# Mutating a nanobody against a Sphingobium head-tail adaptor protein

A proline, lying in a strand just beyond a tryptophan and a valine, was the landmark of this site on the Sphingobium head-tail adaptor protein. The binder was a nanobody of 122 residues. All structures and outcomes came from computation, and none from experiment.

Target sequence: MKSVVALRLNRRVTILRRAEARDPTYNTVQVEWVPLGSVWAEVRDLLPSRAERVAEAVDLAQRPSRVRMRYRTDVDTTKRLSWDGRTFLIVSGPAELGNREGIELVAEELSTVGQEP

Starting nanobody sequence: QVQLQESGGGSVQAGGSLTLSCAASGYTDLIYAMGWFRQAPGKENEGVAAIYFYSGRITYADSVKGRFTISRDNAKDTVYLRMNSLKPEDTAIYYCASEKSSGDSPSSAEYWGQGTQVTVSS

This is the structural model for those sequences.
């Protein structure tokens, strides 16, 4: 029954957590996003199913990415991801791959979602 | 280990401009902020400007707002401080500093450069 999840780890992805950081110029505490760690992951554009996303004529500007990595328990929608200098919200996941062999996430770039902290 | 290398310091006449750069090397994956501090003779070290990599936040000391600009090369672990309209009171040793996350620990590690002299004559 056990399957081996084949991951094509093609991208270095930084996992970000929300943290408090001291502002060096005003000595005030601000909310910042700091790296929890970096991992190799499989990142690819997620093509919508025909039933779910047929009317997405502008979907290329909001194309979600599927992100797969080795199994871990500390990545969820409270975290953010970064690669290639871009920051992404985790909009779904984690979904377990195989028998605790990996996790799958769906991420959308923060600027295309229009969200700010 | 993170190493910070500053460059671009020197002497300039009041009203002039200089651009400092700071390149980070080594284990830079968890750096999330870089900035500039300065220390003039007989004075305390003060923060000048900082840039936060993942939020995009930029801060400046009030004394340099509108005159200094911090920026980051997205492809490199390098930050720049463009200093315009320099005044004699900007004379100081300028230090690059970086903040590095300890993963899921609340603490951060600080790394500092050796400093570069900026001298502004009247």
């Amino acid at each position: 029954m056990k399957s081996v999840v084949a991951l094509r780890l093609n991208r270095r992805v930084t996992i970000l957590r929300r943290a408090e950081a001291r502002d060096p110029t005003y000595n005030t505490v601000q909310v910042e996003w700091v790296p929890l760690g970096s991992v190799w992951a499989e990142v690819r554009d997620l093509l919508p199913s025909r039933a779910e996303r047929v009317a997405e004529a502008v979907d290329l500007a909001q194309r979600p990415s599927r992100v797969r990595m080795r199994y871990r328990t500390d990545v969820d929608t409270t975290k953010r991801l970064s690669w290639d200098g871009r920051t992404f919200l985790i909009v779904s996941g984690p979904a377990e791959l195989g028998n605790r062999e990996g996790i799958e996430l769906v991420a959308e770039e923060l600027s295309t979602v229009g969200q700010e902290p | 280990q993170v190493q910070l290398q500053e460059s671009g310091g020197g002497s300039v006449q009041a009203g002039g401009s200089l651009t400092l750069s700071c390149a980070a090397s080594g284990y830079t994956d968890l750096i999330y902020a870089m900035g500039w501090f300065r220390q003039a003779p007989g004075k305390e070290n003060e923060g000048v400007a900082a840039i936060y990599f993942y939020s995009g936040r930029i801060t400046y000391a009030d004394s340099v707002k509108g005159r200094f600009t911090i920026s980051r090369d997205n492809a490199k672990d390098t930050v720049y401080l463009r200093m315009n309209s320099l005044k004699p009171e900007d004379t100081a040793i300028y230090y690059c500093a970086s903040e590095k996350s300890s993963g899921d620990s609340p603490s951060s590690a600080e790394y500092w450069g050796q400093g570069t002299q900026v001298t502004v004559s009247s």

Numbering is sequential along each chain and follows no antibody scheme. At the start, the nanobody's three binding loops, CDR1, CDR2 and CDR3, all touched that proline, the target's Pro35. Each trial was made on the running best and compared with it. Mutations always refer to the nanobody, and the residues they touched belong to the target.

Trial 1. Y32R+P106T changed CDR1's Tyr32, which rested on the target's Val34 and Pro35, and CDR3's Pro106, which grazed Arg17. The variant was predicted to be far less able to bind, and it was dropped. No reliable complex emerged. A charged arginine may have suited the nonpolar patch poorly, but the two mutations could not be separated.

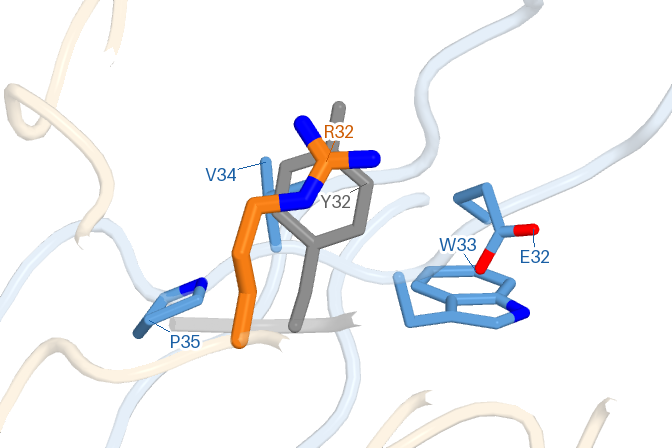
Y32R near target Glu32, Trp33, Val34 and Pro35, with the old side chain gray, the new one orange and target residues blue. Here and below, any dashes link polar atoms that lie close in one sampled model; the text goes by what most predictions agree on, which may be fewer bonds.

Trial 2. D104G removed a CDR3 carboxylate that only brushed the target's Arg17 and Leu36. Binding-wise, the prediction was essentially unchanged, so the running best stood. Glycine made the same faint contacts, suggesting that the aspartate contributed little in this pose.

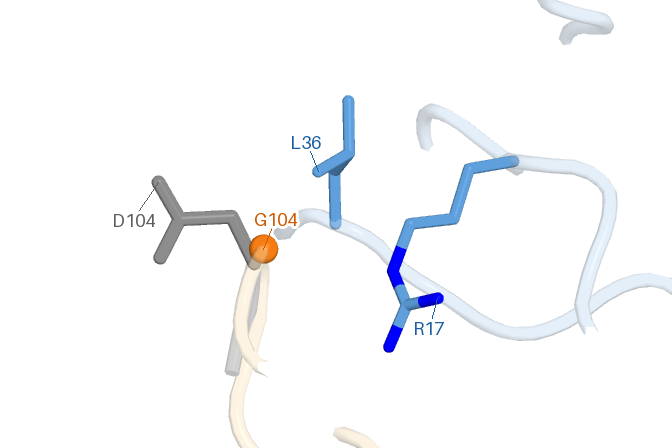
D104G beside target Arg17 and Leu36.

Trial 3. Y32W enlarged the CDR1 ring lying on the target's Val34 and Pro35. Scoring suggested better binding, and the variant became the running best. Tryptophan kept both contacts and reached Ala21 and Glu32, so its broader face probably covered more of the strand surface. Elsewhere, the nanobody's Arg57 gained a hydrogen bond to Gln30, while its Tyr52 lost one to the Arg22 backbone.

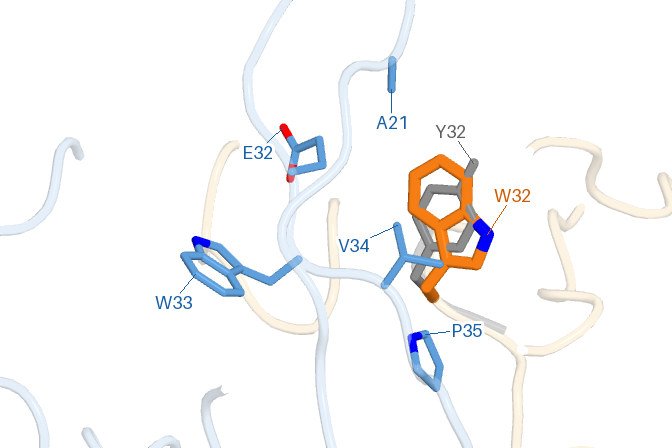
Y32W with target Ala21, Glu32, Trp33, Val34 and Pro35.

Trial 4. P106F put an aromatic ring in place of the CDR3 proline at the edge of the target's Arg17. The computed consequence for complex formation was negligible, and the variant was set aside. Phenylalanine packed against Arg17, but the nanobody's Gly103 lost its backbone hydrogen bond to that residue. The two effects may have cancelled.

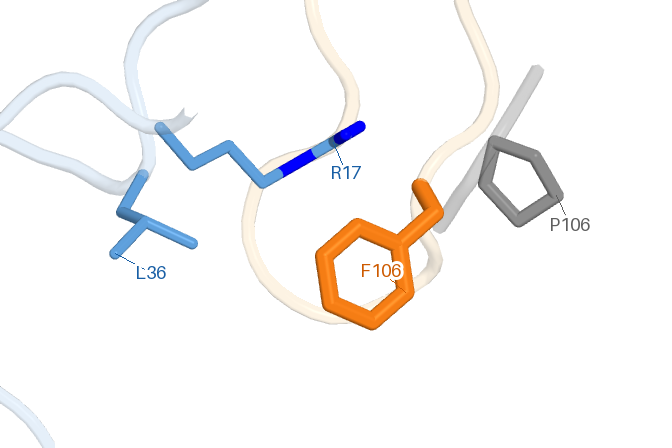
P106F near target Arg17 and Leu36.

Trial 5. D29E+P106F paired that mutation with a longer acid in CDR1, where Asp29 had scarcely reached the target's Arg12 and Ser38. The variant was predicted to bind better, and both mutations were carried forward. Glu29 formed a salt bridge with Arg12 and packed on Ser38, while Phe106 again lay on Arg17, though some contacts elsewhere disappeared. Because P106F alone had made little difference, the likely source of the gain was glutamate's extra methylene, which brought the charge within reach.

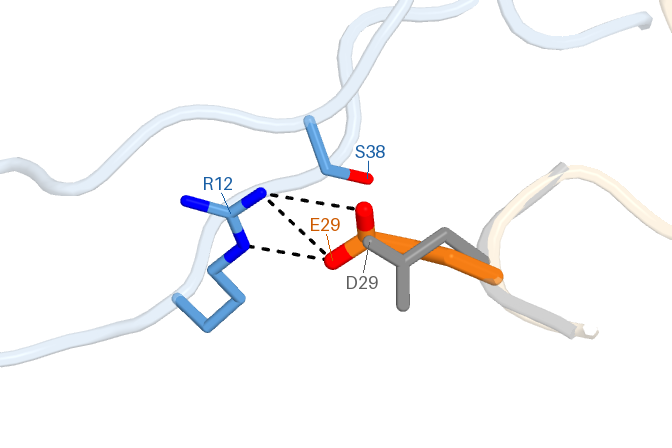
D29E with target Arg12 and Ser38.

Trial 6. Y52I+Y54S+D104L replaced two CDR2 rings, Tyr52 on the target's Glu32 and Tyr54 on Leu16, Pro35 and Ser82, plus Asp104 at the fringe of Leu36. Predicted binding was severely impaired, and the set was discarded. The complex could not be modelled with confidence. Losing both rings plausibly removed too much packing surface, though no single mutation could be blamed.

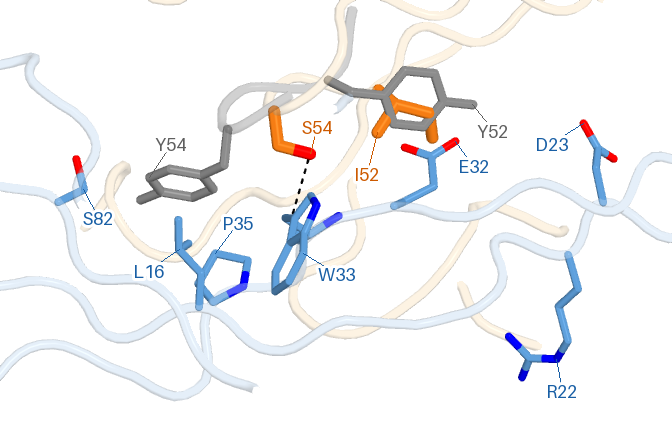
Y54S and Y52I among target Leu16, Arg22, Asp23, Glu32, Trp33, Pro35 and Ser82.

Trial 7. L30D+Y52K+R57Q altered Leu30, which lay on the target's Pro35 and Gly37, and Tyr52, which lay on Glu32. It also replaced Arg57, which touched Gln30, hydrogen-bonded to the Val31 backbone and formed a salt bridge with Glu32. Scoring suggested far poorer binding, so nothing was kept. There was no dependable pose to inspect. Putting charges at two packing positions while removing a salt bridge offered several possible causes.

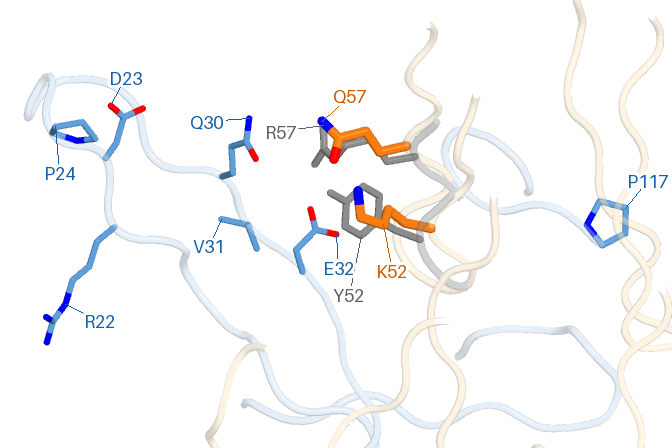
R57Q and Y52K near target Arg22, Asp23, Pro24, Gln30, Val31 and Glu32.

Trial 8. Y54Q alone replaced the CDR2 ring that sat against the target's Leu16, Pro35 and Ser82. The modelled consequence was a large loss of binding, and tyrosine stayed. Glutamine touched Leu16 and Trp33 and hydrogen-bonded to Thr87, but no longer packed on Pro35 or Ser82. A new hydrogen bond apparently could not replace a flat ring fitted to this largely nonpolar patch.

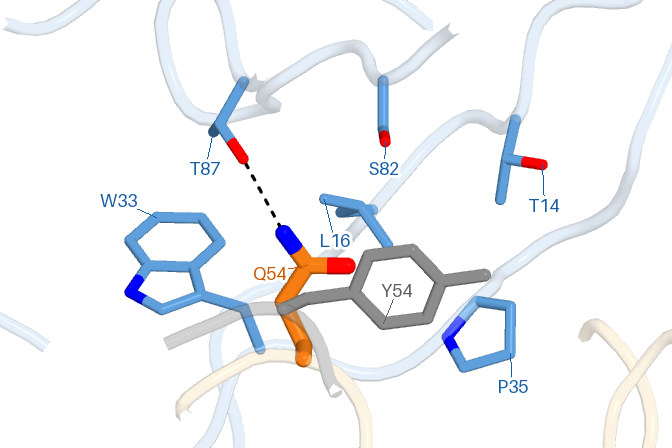
Y54Q with target Thr14, Leu16, Trp33, Pro35, Ser82 and Thr87.

Trial 9. K100G stripped the side chain from a CDR3 lysine that had no stable contact with the target. The variant was expected to be much less able to bind and was rejected. Glycine made no stable contact either. Elsewhere, the nanobody's Leu30 left Gly37 and its Thr59 lost a hydrogen bond to Asp23, while other contacts appeared. These shifts did not explain so large a loss, although glycine may have loosened the loop.

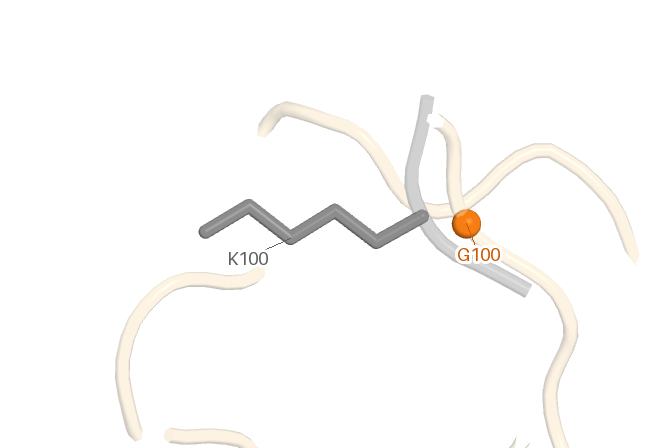
K100G, with no target residue close enough to be drawn.

Trial 10. E29D+Y52F+S101P shortened the acid paired with the target's Arg12, removed the hydroxyl from the ring on Glu32, and replaced a CDR3 serine that touched Pro35 and hydrogen-bonded to its backbone. Binding-wise, the variant was predicted to be impaired, and the running best held. Asp29 lost the salt bridge and Pro101 the hydrogen bond, though Phe52 and Pro101 still packed as before. The nanobody's Phe106 moved from Arg17 to Pro24. Either lost polar contact could have contributed.

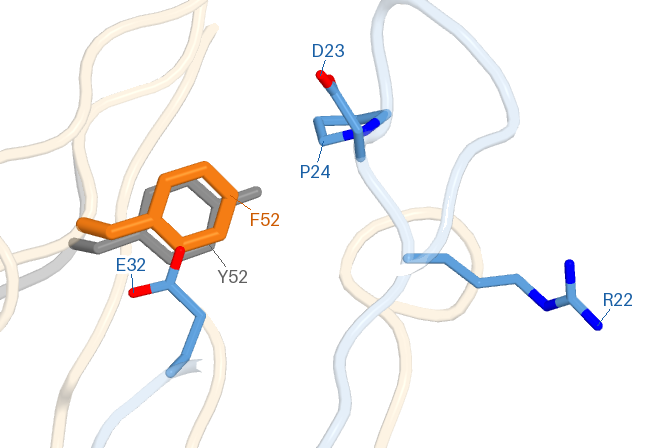
Y52F near target Arg22, Asp23, Pro24 and Glu32.

Trial 11. S55Y+S101N+D104W enlarged three residues: CDR2's Ser55, hydrogen-bonded to the target's Glu32, Ser101, bonded to the Pro35 backbone, and Asp104, barely in reach of Leu36. Scoring pointed to much weaker binding, and all three mutations were dropped. No credible pose was found. The serines may have occupied spaces too tight for larger groups, but neither was tested alone.

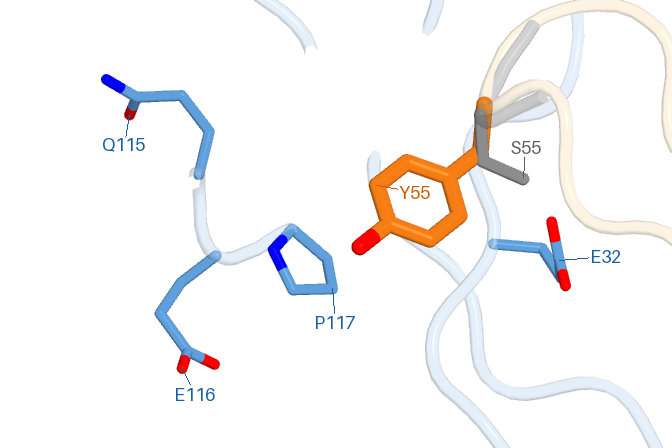
S55Y with target Glu32, Gln115, Glu116 and Pro117.

Trial 12. I58T+E99P+G103S changed Ile58 in CDR2 and Glu99 in CDR3, neither in steady contact with the target, and Gly103, which skimmed Pro35 and Leu36. The predicted consequence was a gain in binding, making this the new running best. Thr58 and Pro99 made no steady contact, and Ser103 only grazed Arg17. However, the nanobody's Asp104 now formed a salt bridge with Arg17, its Tyr52 hydrogen-bonded to Asp23, and its Tyr54 reached Trp33. Its Ser101 left Pro35, and its Lys65 lost a hydrogen bond to Tyr26. The mutations probably acted indirectly, perhaps by reshaping CDR3, and their individual shares were unknown.

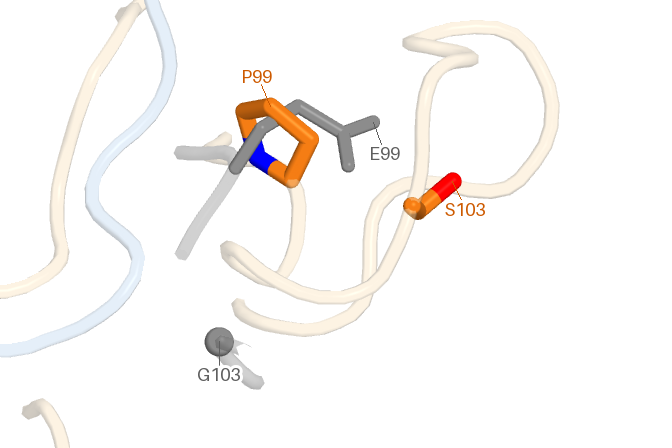
G103S and E99P, with the old binder laid onto the new pose and no target residue close enough to be drawn.

Trial 13. E29T+W32F+Y54V shrank the salt-bridge partner of the target's Arg12, the tryptophan spanning Ala21, Glu32, Val34 and Pro35, and the tyrosine on Leu16, Trp33, Pro35 and Ser82. The variant was predicted to be far less able to bind and was not kept. Thr29 lost steady contact, Phe32 retained only Val34, and Val54 only Leu16 and Trp33. Neither of the last two reached Pro35, and the combined loss of coverage and charge pairing probably accounted for the decline.

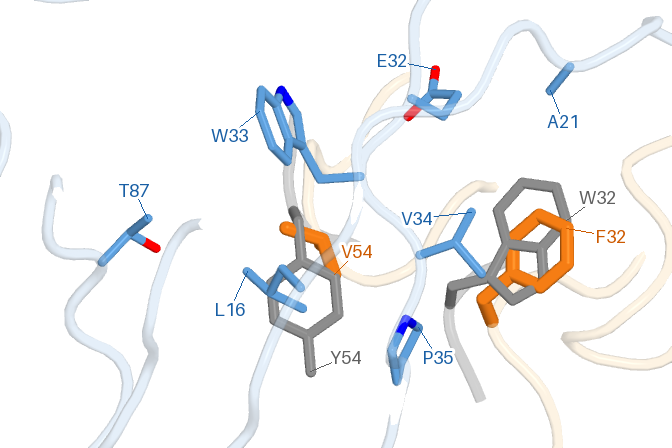
W32F and Y54V among target Leu16, Ala21, Glu32, Trp33, Val34, Pro35 and Thr87.

Trial 14. S55D+S102D+S103Y replaced the serine bonded to the target's Glu32 and two CDR3 serines that lightly touched Arg17. Computed binding was badly impaired, leaving the running best in place. The variant had no trustworthy pose. An aspartate beside Glu32 could have been repelled, although the CDR3 mutations may also have mattered.

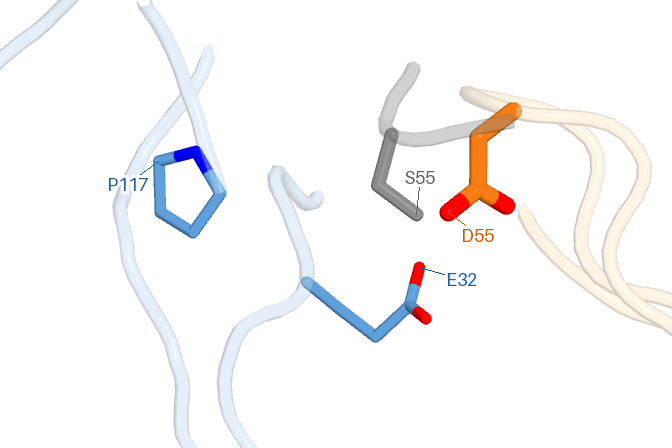
S55D near target Glu32 and Pro117.

Trial 15. Y52F, now alone, removed the hydroxyl from a tyrosine that packed on the target's Glu32 and hydrogen-bonded to Asp23. Scoring suggested poorer binding, so tyrosine was retained. Phenylalanine still packed on Glu32 but could not bond to Asp23. The hydroxyl seemed to matter, since hydrogen bonds gained from the nanobody's Thr59 to Thr25 and its Lys65 to Tyr26 did not compensate.

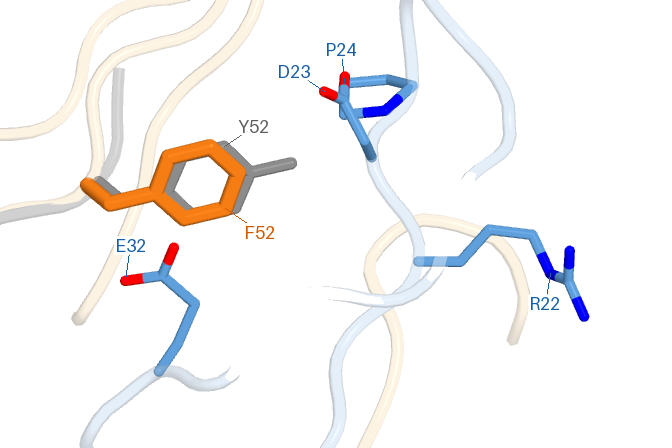
Y52F with target Arg22, Asp23, Pro24 and Glu32.

Trial 16. W32L+Y54M put nonaromatic hydrophobic side chains in place of the two rings that shared the target's Pro35. The modelled consequence was a large loss of binding, and the pair was abandoned. No convincing complex formed in the model. Hydrophobicity alone was apparently insufficient, perhaps because these flexible chains lacked broad, rigid faces.

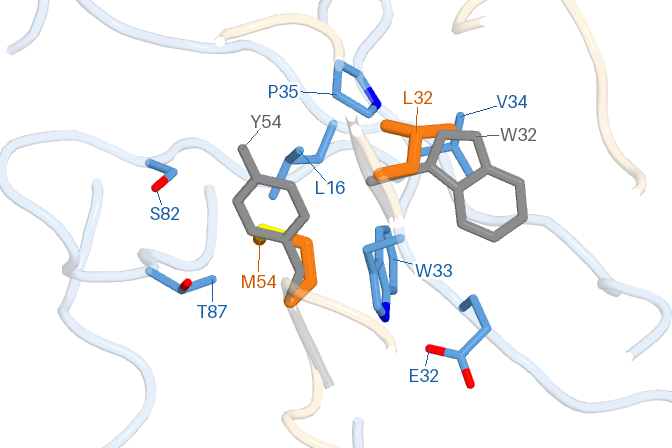
Y54M and W32L, with the variant laid onto the earlier design's pose, near target Leu16, Glu32, Trp33, Val34, Pro35, Ser82 and Thr87.

Trial 17. Y54H+S103E placed a smaller ring at the position covering the target's Leu16, Trp33, Pro35 and Ser82, and an acid where serine had brushed Arg17. The variant was expected to be less able to bind and was passed over. His54 kept only Leu16, while Glu103 grazed Val34 and made no salt bridge. The nanobody's Phe106 also lost its backbone hydrogen bond with Arg22. Histidine may have been too small and polar, though its effect was not isolated.

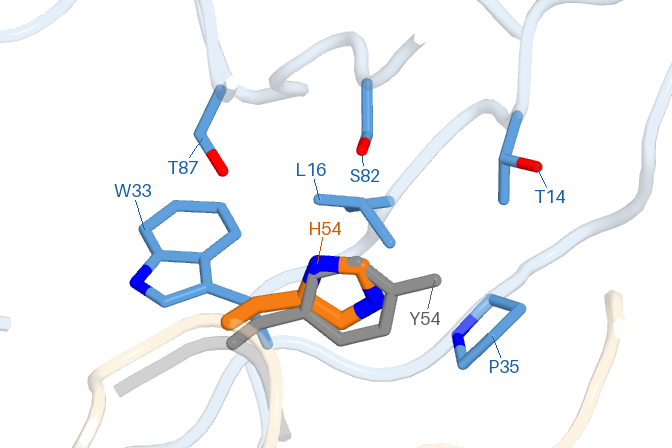
Y54H with target Thr14, Leu16, Trp33, Pro35, Ser82 and Thr87.

Trial 18. Y27I+E29D+Y54W changed CDR1's Tyr27, which just reached the target's Arg12, shortened the glutamate paired with that arginine, and enlarged the ring on the Leu16 patch. Predicted binding was heavily impaired, and none of the mutations was adopted. Trp54 kept all of tyrosine's contacts and added Thr14, but Ile27 and Asp29 both lost touch with Arg12. The broken salt bridge was a plausible cause, so the merit of tryptophan itself remained uncertain.

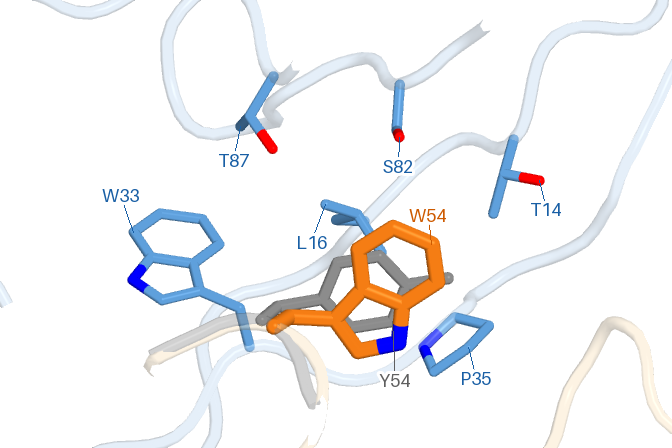
Y54W among target Thr14, Leu16, Trp33, Pro35, Ser82 and Thr87.

Trial 19. Y27D+Y54M+R57N replaced the tyrosine bordering the target's Arg12, the ring on Leu16, Trp33, Pro35 and Ser82, and the arginine resting on Gln30. Scoring suggested far poorer binding, and the running best remained. Asn57 hydrogen-bonded to Glu32, but Asp27 had no steady contact and Met54 only skimmed Leu16, Trp33 and Thr87. The loss of ring packing probably contributed, as it appeared to in trial 8.

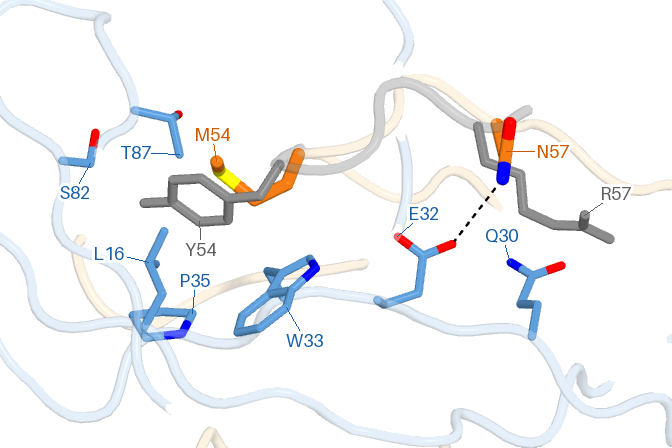
Y54M and R57N near target Leu16, Gln30, Glu32, Trp33, Pro35, Ser82 and Thr87.

The overall best was the design from trial 12, carrying D29E+Y32W+I58T+E99P+G103S+P106F. It was predicted to bind far better than the starting nanobody, with moderate confidence in the modelled interface.

Final nanobody sequence: QVQLQESGGGSVQAGGSLTLSCAASGYTELIWAMGWFRQAPGKENEGVAAIYFYSGRTTYADSVKGRFTISRDNAKDTVYLRMNSLKPEDTAIYYCASPKSSSDSFSSAEYWGQGTQVTVSS

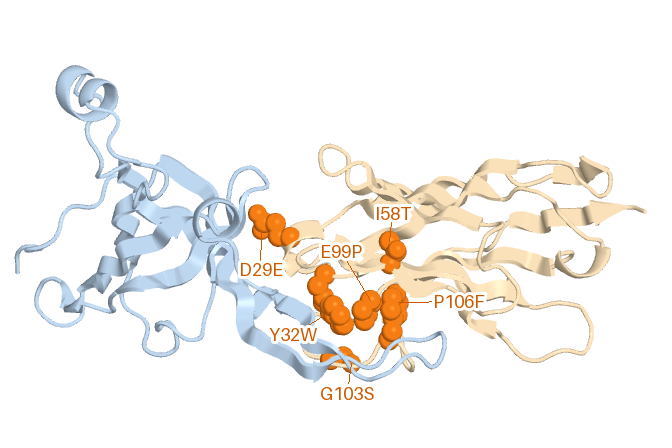
The whole final complex, with the target pale blue, the binder pale orange and the side chains that differ from the start as orange spheres.

For this target, the predictions favored broad aromatic coverage around its Pro35: tryptophan at nanobody position 32, reaching Ala21, Glu32 and Val34, and tyrosine at 54, reaching Leu16, Trp33 and Ser82. The nanobody's Leu30 completed that packing. Around it, they favored glutamate at 29, long enough to pair with the target's Arg12, and tyrosine at 52, with a hydroxyl for Asp23. The best model also had the nanobody's Ser55 bonded to Glu32, its Asp104 paired with Arg17, and its Phe37, Ala50 and Phe106 against Pro24, though these roles were less directly tested.

The predictions disfavored glutamine at 54, phenylalanine at 52 and glycine at 100, even though Lys100 made no steady contact. On the weaker evidence of combined mutations, they also argued against other replacements at 54, a smaller or charged residue at 32, a shorter side chain at 29, and bulk or negative charge at 55.